Antibody design against the PLAT domain of human pancreatic lipase-related protein 2

This site on the PLAT domain of human pancreatic lipase-related protein 2 posed a mixed chemical problem. Lysines and an arginine lay beside a loop bearing isoleucine and leucine, so a binder had to accommodate positive charge, nonpolar side chains and polar backbone together. All structures and outcomes here were computed, and however reasonable they look, none was measured.

Target: WRYKISVTLSGKEKVNGYIRIALYGSNENSKQYEIFKGSLKPDASHTCAIDVDFNVGKIQKVKFLWNKRGINLSEPKLGASQITVQSGEDGTEYNFCSSDTVEENVLQSLYPC

Starting antibody Fv: VH: QVQLQESGPGLVKPSETLSLTCTVSGFSIKDDYWHWVRQAPGKGLEWLGVIDYRGRTLYNTPFTSRLTISVDTSKNQFSLKLSSVTAADTAVYYCAREEDEAFGHWGQGTLVTVSS VL: EIVLTQSPDFQSVTPKEKVTITCRASQSVEDDLHWYQQKPDQSPKLLIKHASELHSGIPSRFSGSGSGTDFTLTINSLEAEDAATYYCQQIYDNTVTFGQGTKLEIK

Here is the predicted structure of the unmutated complex.
């Protein structure tokens, strides 16, 4: 099952690293999938398609994770302000939001908005 | 259209301070990391250090006592000072922009010769 | 310090041949390894980022592979304009190092 994921980042400054998303559905939850690696800038959006081995069902929440990599000149917090997910099966579009920022390797939950 | 250009004296006397400026055009120095790299004649590339637009720096270990990198956001410039130079500091000096963990834009390079 | 060791240091090659250059890291850099081309009297030019991602505007005869400690730059069907020195680079852990370089010449 193909899902198209778009992540809009939040925070105060650039981070070099990578971001991952897991889908939490009514049927099953996915593993973490890498969406982007490189320069993670506040207010930037990143889009990726992922292939999950099963239908997650109705997507009830998503979890966002990020980790530093490369050069980082600060101790940043990063978040996802908005995540959209489009199911390739039926075209259903889901929107998830949060106002939080988190340290690296701390899961952030985003809920329907 | 992003361009980086190094400028400064091409000749520096031993024991003095080497001073260079990188002028960035077609792009703001905000949100990216800005590097200095050098290459001695006939030798490989050597990373010197990095700065962000807030002035935070990281230097390559051999240079920590002699190197200062600075930024002037109002002029869209960043600069290098290397103190107590010797003939071993003769090199082509490059500035570079880091984009997605790689150096996608480089200046043309400027040769600095350390000689009496 | 993460040391990058390239092989070979020098290679003389015939046009249209396949060329392989290797880079070995002293410890894992995941895929945070990048390749540059430098022609005489020119600045380095980015070819490959993240081990295998072809940079915009780079000919498709260039490709990269590997992760961890062992990486390869491949030029399929070498062209005369590819005569240059090639460098690998890592920036994995708040450091930047380059390999010593591989010089390619045309026979």
């Amino acid at each position: 099952w193909r899902y198209k994921i778009s992540v809009t980042l939040s925070g105060k400054e650039k981070v070099n690293g990578y971001i991952r998303i897991a889908l939490y559905g009514s049927n099953e939850n996915s593993k973490q999938y890498e969406i982007f690696k490189g320069s993670l800038k506040p207010d930037a959006s990143h889009t990726c398609a992922i292939d999950v081995d099963f239908n997650v069902g109705k997507i009830q929440k998503v979890k966002f994770l990020w980790n530093k990599r490369g050069i980082n000149l600060s101790e940043p917090k990063l978040g996802a302000s908005q995540i959209t997910v489009q199911s390739g099966e039926d075209g259903t579009e889901y929107n998830f939001c949060s106002s939080d920022t988190v340290e690296e390797n701390v899961l952030q939950s985003l809920y329907p908005c | 259209q992003v361009q980086l250009q190094e400028s400064g004296p091409g000749l520096v006397k031993p024991s003095e301070t080497l001073s260079l400026t990188c002028t960035v055009s077609g792009f703001s120095i905000k949100d990216d990391y800005w590097h200095w790299v050098r290459q001695a004649p006939g030798k490989g590339l050597e990373w010197l250090g990095v700065i962000d637009y807030r002035g935070r720096t990281l230097y390559n270990t051999p240079f920590t006592s002699r190197l200062t990198i600075s930024v002037d956001t109002s002029k869209n410039q960043f600069s290098l000072k290397l103190s107590s130079v010797t003939a071993a500091d003769t090199a082509v000096y490059y500035c570079a922009r880091e984009e997605d963990e790689a150096f996608g834009h480089w200046g043309q390079g400027t040769l600095v010769t350390v000689s009496s | 310090e993460i040391v990058l060791t390239q092989s070979p240091d020098f290679q003389s090659v015939t046009p249209k041949e396949k060329v392989t250059i290797t880079c070995r890291a002293s410890q894992s850099v995941e895929d945070d390894l990048h390749w540059y081309q430098q022609k005489p009297d020119q600045s380095p030019k980015l070819l490959i980022k993240h081990a295998s991602e072809l940079h915009s505007g780079i000919p498709s005869r260039f490709s990269g592979s590997g992760s961890g400690t062992d990486f390869t730059l491949t030029i399929n069907s070498l062209e005369a304009e590819d005569a240059a020195t090639y460098y690998c680079q890592q920036i994995y852990d708040n450091t930047v190092t380059f390999g010593q370089g591989t010089k390619l010449e045309i026979k």

H: and L: mark the antibody's heavy and light chains, each numbered sequentially, and residues without a prefix belong to the target. Each variant was compared with the working design, the best so far.

The first variant was H:p.Thr57Phe + H:p.Asp100Gln + L:p.Glu30Tyr. H:Thr57 had grazed Leu73, H:Asp100 had rested against Gly38 and hydrogen-bonded to Ser39, and L:Glu30 had formed a salt bridge with Arg69. The variant ranked lower. The phenylalanine stayed peripheral, the glutamine only brushed Phe36 and Ser39, and the tyrosine found no steady partner. Lost polar contacts probably mattered, though no single edit could be blamed.

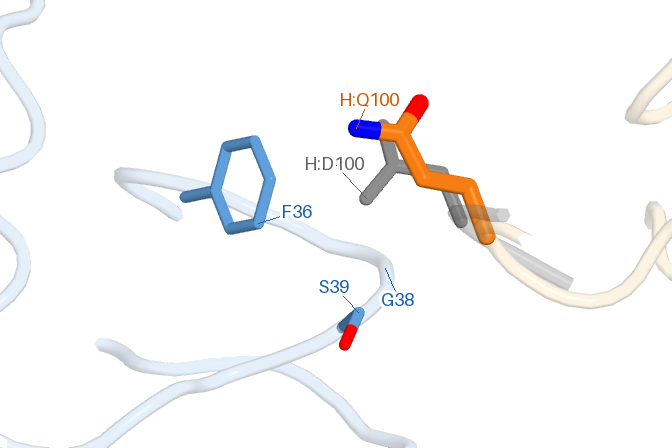
H:p.Asp100Gln is shown with Phe36, Gly38 and Ser39, with the old side chain gray, the new one orange and target residues blue. Throughout, dashed lines are the polar contacts of just the one model drawn; the text follows the consensus of the predictions, so the two can differ.

In H:p.Arg56Lys + H:p.Glu101Ala + L:p.Asp31Tyr, all three original residues had made salt bridges: H:Arg56 with Glu13, H:Glu101 with Arg69, and L:Asp31 with Lys37 and Arg69. This combination ranked lower. The lysine retained only the arginine's packing against Leu73, the alanine lost contact, and the tyrosine lay against Lys37 and hydrogen-bonded to Glu34. A new bridge from L:Glu53 to Lys37 apparently could not offset those removed.

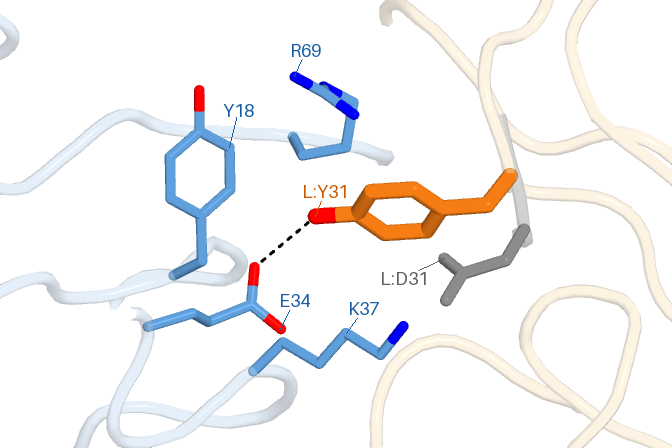
L:p.Asp31Tyr is shown with Tyr18, Glu34, Lys37 and Arg69.

L:p.Ile91Gln changed a CDR-L3 residue that had only skimmed Gly70 and Ile71. It ranked higher and became the working design. The glutamine packed against both and hydrogen-bonded to the Ile71 backbone, while H:Trp47 and H:Leu58 also closed on Ile71. An amide can satisfy a backbone polar group where a hydrocarbon cannot, which plausibly explained the gain.

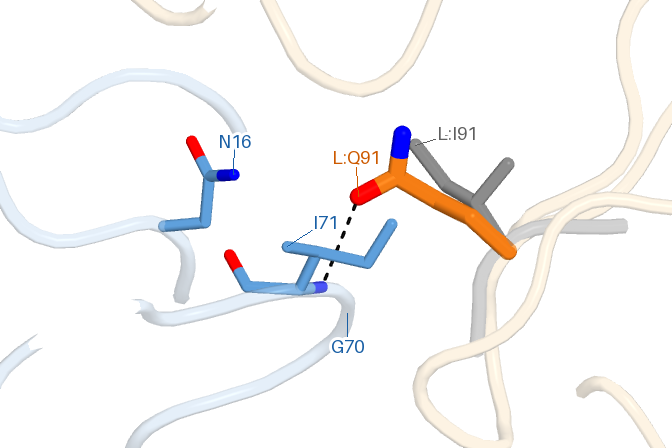
L:p.Ile91Gln is shown with Asn16, Gly70 and Ile71.

L:p.Glu30Asp shortened a CDR-L1 acid that had paired with Arg69. The result ranked lower. The aspartate scarcely reached Arg69, and H:Trp47 and H:Leu58 lost their packing against Ile71. With charge unchanged, the shorter reach was the likely cost in these surroundings.

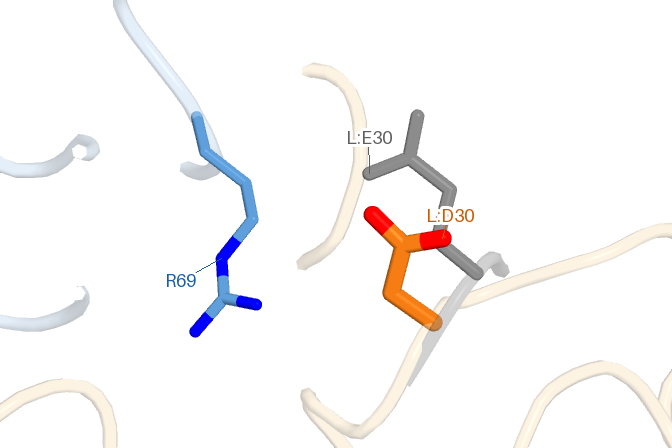
L:p.Glu30Asp is shown with Arg69.

Next came H:p.Asp52Thr + H:p.Glu101Arg + L:p.Asn94Tyr. H:Asp52 had touched Leu73 near the like-charged Glu13, H:Glu101 had paired with Arg69, and L:Asn94 had grazed Gly70 through Asn72. Together the edits ranked lower. The threonine kept Leu73, the tyrosine stayed marginal, and the arginine met Asn16 and Arg69 and hydrogen-bonded to Tyr18. Placing a positive charge beside Arg69 may have hurt, as may the loss of the bridge from H:Arg56 to Glu13.

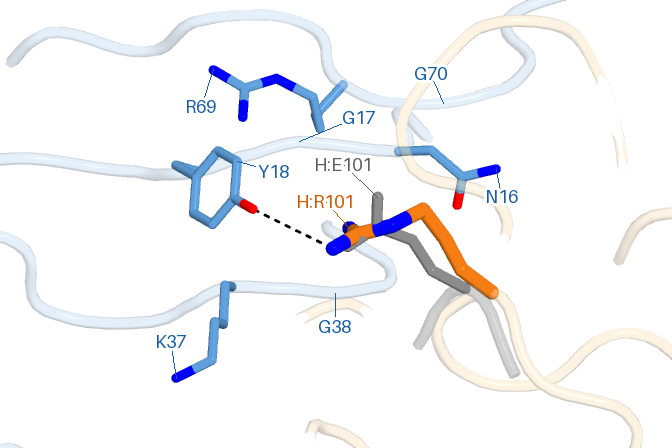
H:p.Glu101Arg is shown with target residues including Asn16, Tyr18 and Arg69.

H:p.Glu101Gln + L:p.His50Asn + L:p.Thr95Met replaced residues that had, respectively, bridged to Arg69, leaned on Lys37 and brushed Ile71. This variant also ranked lower. The glutamine packed against Asn16 and Gly38, the asparagine added a hydrogen bond to Lys37, and the methionine remained peripheral. Elsewhere H:Val50 came away from Ile71 and Leu73, and H:Trp47 from Ile71, perhaps outweighing the new polar contacts.

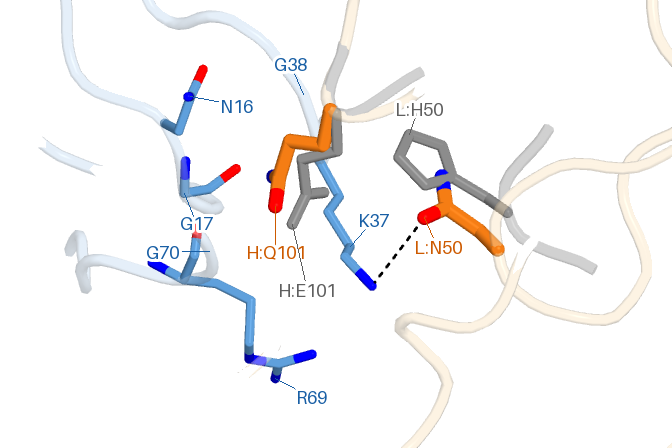
H:p.Glu101Gln + L:p.His50Asn is shown with target residues including Asn16, Lys37, Gly38 and Arg69.

Before H:p.Arg97Gln + H:p.Asp100Asn + L:p.Asp31Glu, H:Arg97 had sat near the like-charged Lys41, H:Asp100 had held Gly38 and Ser39, and L:Asp31 had paired with Lys37 and Arg69. The ranking was lower. The glutamine removed the charge conflict and the glutamate kept both bridges, but the asparagine only skimmed Phe36 and Ser39. That loss and looser packing around Ile71 and Leu73 were plausible causes.

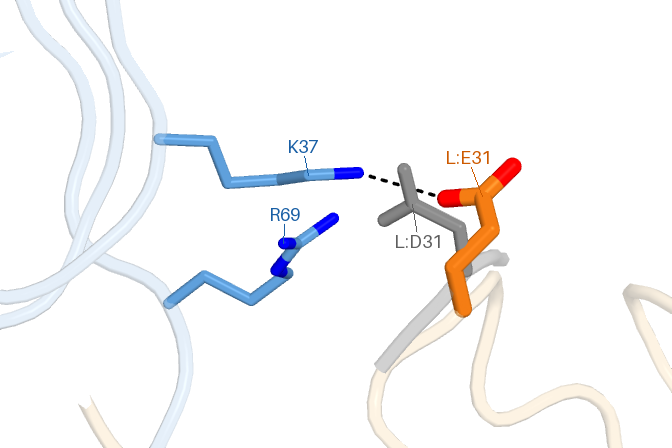
L:p.Asp31Glu is shown with Lys37 and Arg69.

H:p.Arg56Leu + H:p.Thr57Lys + H:p.Asp100Trp replaced the arginine contacting Glu13 and Leu73, the threonine grazing Leu73, and the aspartate at Gly38 and Ser39. It ranked lower than the working design. The leucine preserved packing on Leu73 without the salt bridge, the lysine stayed marginal, and the tryptophan hardly met Ser39. The large ring seemed a poor substitute for close hydrogen bonds, though its effect was not isolated.

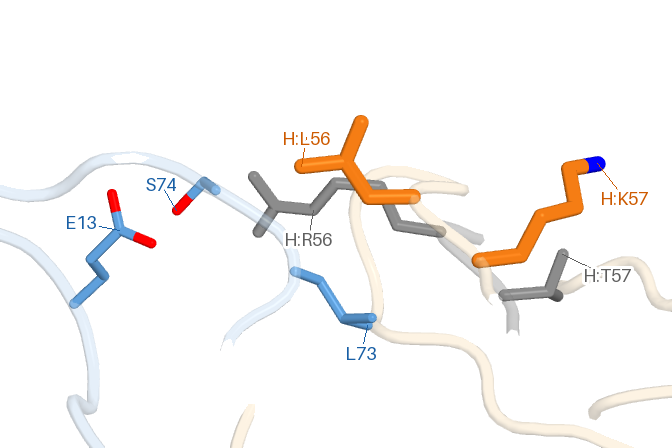
H:p.Arg56Leu + H:p.Thr57Lys is shown with Glu13, Leu73 and Ser74.

H:p.Asp100Ser changed only that CDR-H3 partner of Gly38 and Ser39. The ranking was about the same, and the edit was not kept. Serine still lay against Gly38 and hydrogen-bonded to the Ser39 backbone, suggesting that this fit mattered more than negative charge.

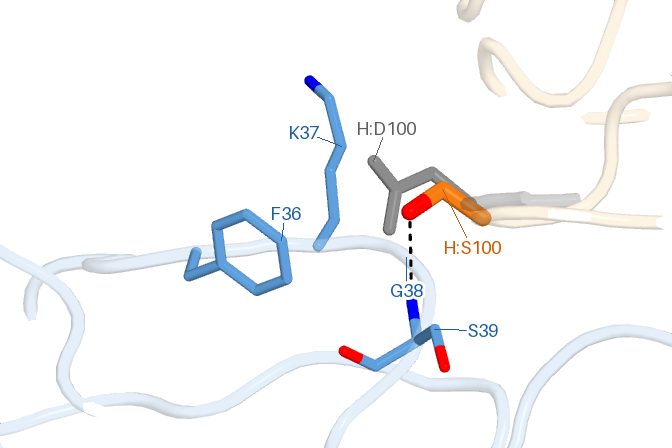
H:p.Asp100Ser is shown with Phe36, Lys37, Gly38 and Ser39.

H:p.Asp52Val + L:p.His50Met + L:p.Tyr92Gln altered residues that had packed against Leu73, Lys37 and Arg69, respectively. The variant ranked roughly level with the working design, which stayed in place. Each replacement kept that packing, so these positions appeared tolerant, although gains elsewhere at Lys14 and Lys41 may have balanced losses at Glu13 and Ile71.

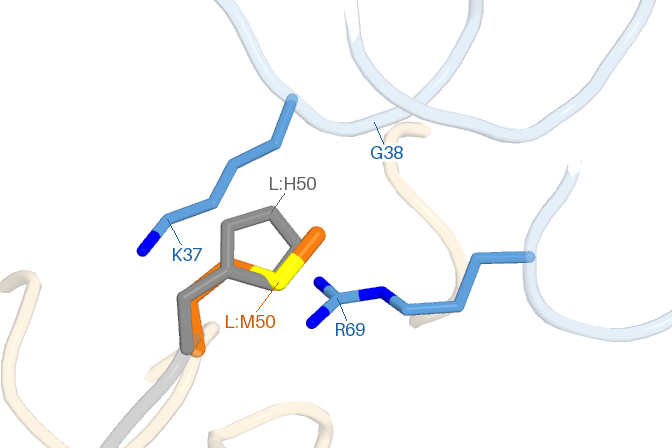
L:p.His50Met is shown with Lys37, Gly38 and Arg69.

In H:p.Asp31Gly + H:p.Glu101Met + L:p.Glu30Asp, the original aspartate had brushed Lys14 and Lys41, and both glutamates had paired with Arg69. This set ranked higher and was carried forward. The glycine remained peripheral, while the methionine packed across Asn16, Lys37, Gly38 and Arg69. L:Asp30 now held the Arg69 bridge that it had missed as a lone edit, and L:Asp32 gained bridges to Lys37 and Arg69. Flexible, nonpolar methionine may have suited the hydrocarbon stems of those basic residues, but the credit could not be divided among the edits.

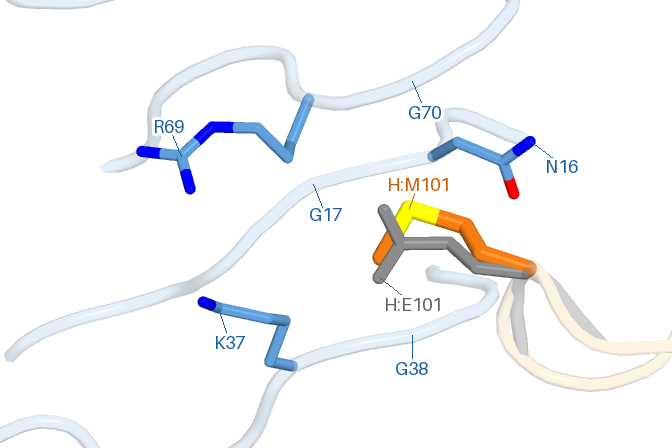
H:p.Glu101Met is shown with target residues including Asn16, Lys37, Gly38 and Arg69.

H:p.Gly31Asp + H:p.Ile51Trp + H:p.Glu98Asp followed. H:Gly31 had grazed Lys14 and Lys41, H:Ile51 had skimmed Leu73, and H:Glu98 had bridged to Lys14 and hydrogen-bonded to Asn16. The variant ranked far lower. H:Asp31 bonded through its backbone to Lys41, but the tryptophan had no steady contact and H:Asp98 lost both partners. H:Tyr33 also lost its hydrogen bond to the Leu73 backbone. The shorter acid probably fell short, and the bulky ring may have disturbed neighboring loops.

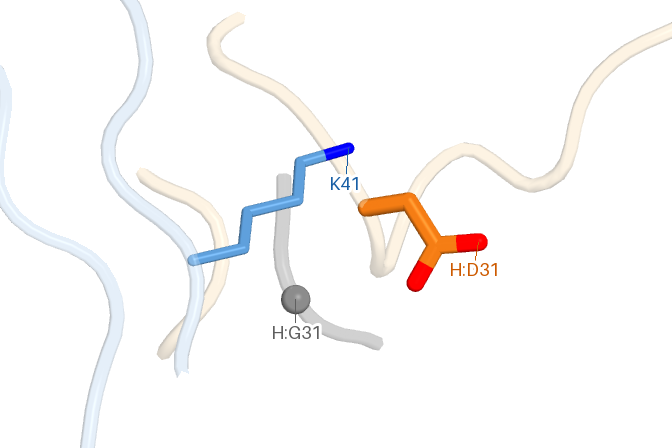
H:p.Gly31Asp is shown with Lys41.

L:p.Val29Ile + L:p.Asp31Thr + L:p.Asn94Glu was confined to the light chain. L:Val29 had made no lasting target contact, L:Asp31 had paired with Lys37 while close to the like-charged Glu34, and L:Asn94 had brushed Gly70 through Asn72. Ranking higher, this became the working design. The isoleucine stayed off the target, the threonine hydrogen-bonded to Lys37, and the glutamate packed against Ile71. Relief of repulsion, added packing or both could have been responsible.

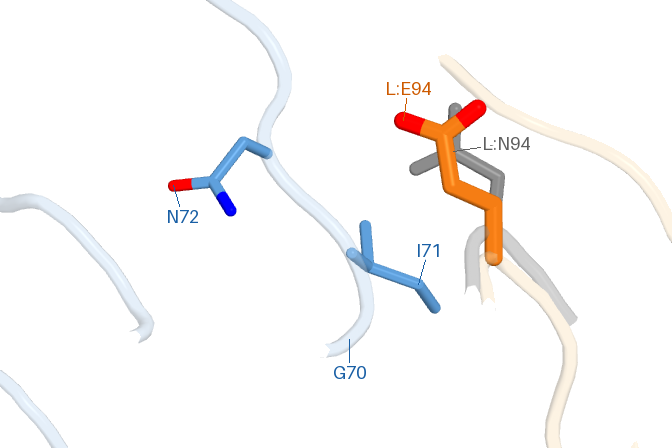
L:p.Asn94Glu is shown with Gly70, Ile71 and Asn72.

H:p.Gly31Lys + H:p.Tyr33Leu + H:p.His35Ile altered CDR-H1. H:Tyr33 had packed against Lys14, Ile71, Asn72 and Leu73 and hydrogen-bonded to the Leu73 backbone, whereas H:Gly31 had only grazed Lys14 and Lys41, and H:His35 had brushed Ile71. The result ranked lower. The leucine made only glancing contacts, and the other replacements made no steady ones. Losing the tyrosine's broad ring and hydrogen bond seemed the likeliest cause, though it was not tested alone.

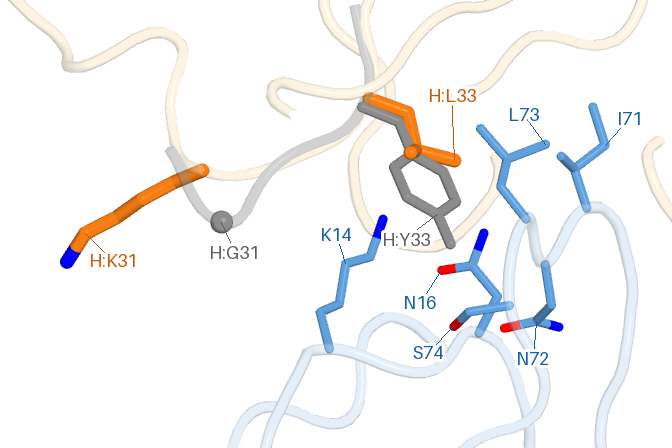
H:p.Tyr33Leu + H:p.Gly31Lys is shown with target residues including Lys14, Ile71, Asn72 and Leu73.

The best design overall carried H:p.Asp31Gly + H:p.Glu101Met + L:p.Val29Ile + L:p.Glu30Asp + L:p.Asp31Thr + L:p.Ile91Gln + L:p.Asn94Glu. It ranked far higher than the start, and its interface was predicted with confidence.

Final design: VH: QVQLQESGPGLVKPSETLSLTCTVSGFSIKGDYWHWVRQAPGKGLEWLGVIDYRGRTLYNTPFTSRLTISVDTSKNQFSLKLSSVTAADTAVYYCAREEDMAFGHWGQGTLVTVSS VL: EIVLTQSPDFQSVTPKEKVTITCRASQSIDTDLHWYQQKPDQSPKLLIKHASELHSGIPSRFSGSGSGTDFTLTINSLEAEDAATYYCQQQYDETVTFGQGTKLEIK

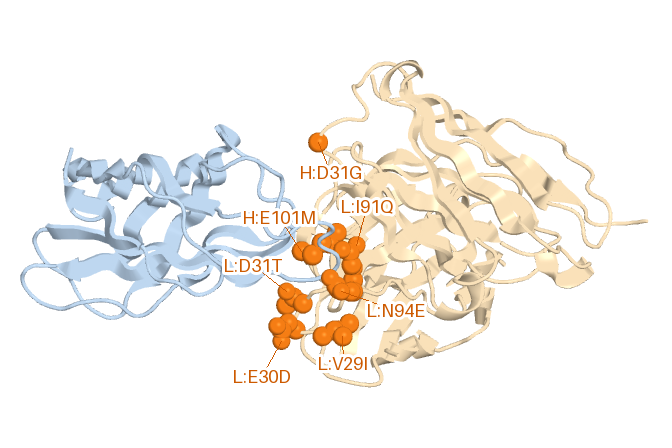
The final complex is shown with the target pale blue, the binder pale orange and side chains that differ from the start as orange spheres.

The predictions favored enclosing Ile71 and Leu73 with aromatic and aliphatic side chains from H:Tyr33, H:Trp47, H:Val50 and H:Leu58, while hydrogen-bonding to that loop's backbone. The amide of L:Gln91 was the only improvement established by a single edit. Around Lys37 and Arg69, they favored nonpolar H:Met101 in company with the acids L:Asp30 and L:Asp32 and neutral, polar L:Thr31. They also favored keeping the long acid H:Glu98 for Lys14 and Asn16, H:Arg56 for Glu13 and Leu73, and H:Asp100 or a serine there for Ser39. Choices to avoid, inferred mostly from combined edits, were a positive charge beside Arg69, removing several salt bridges at once, bulk in place of H:Asp100 or H:Ile51, and smaller replacements for H:Tyr33 or H:Glu98.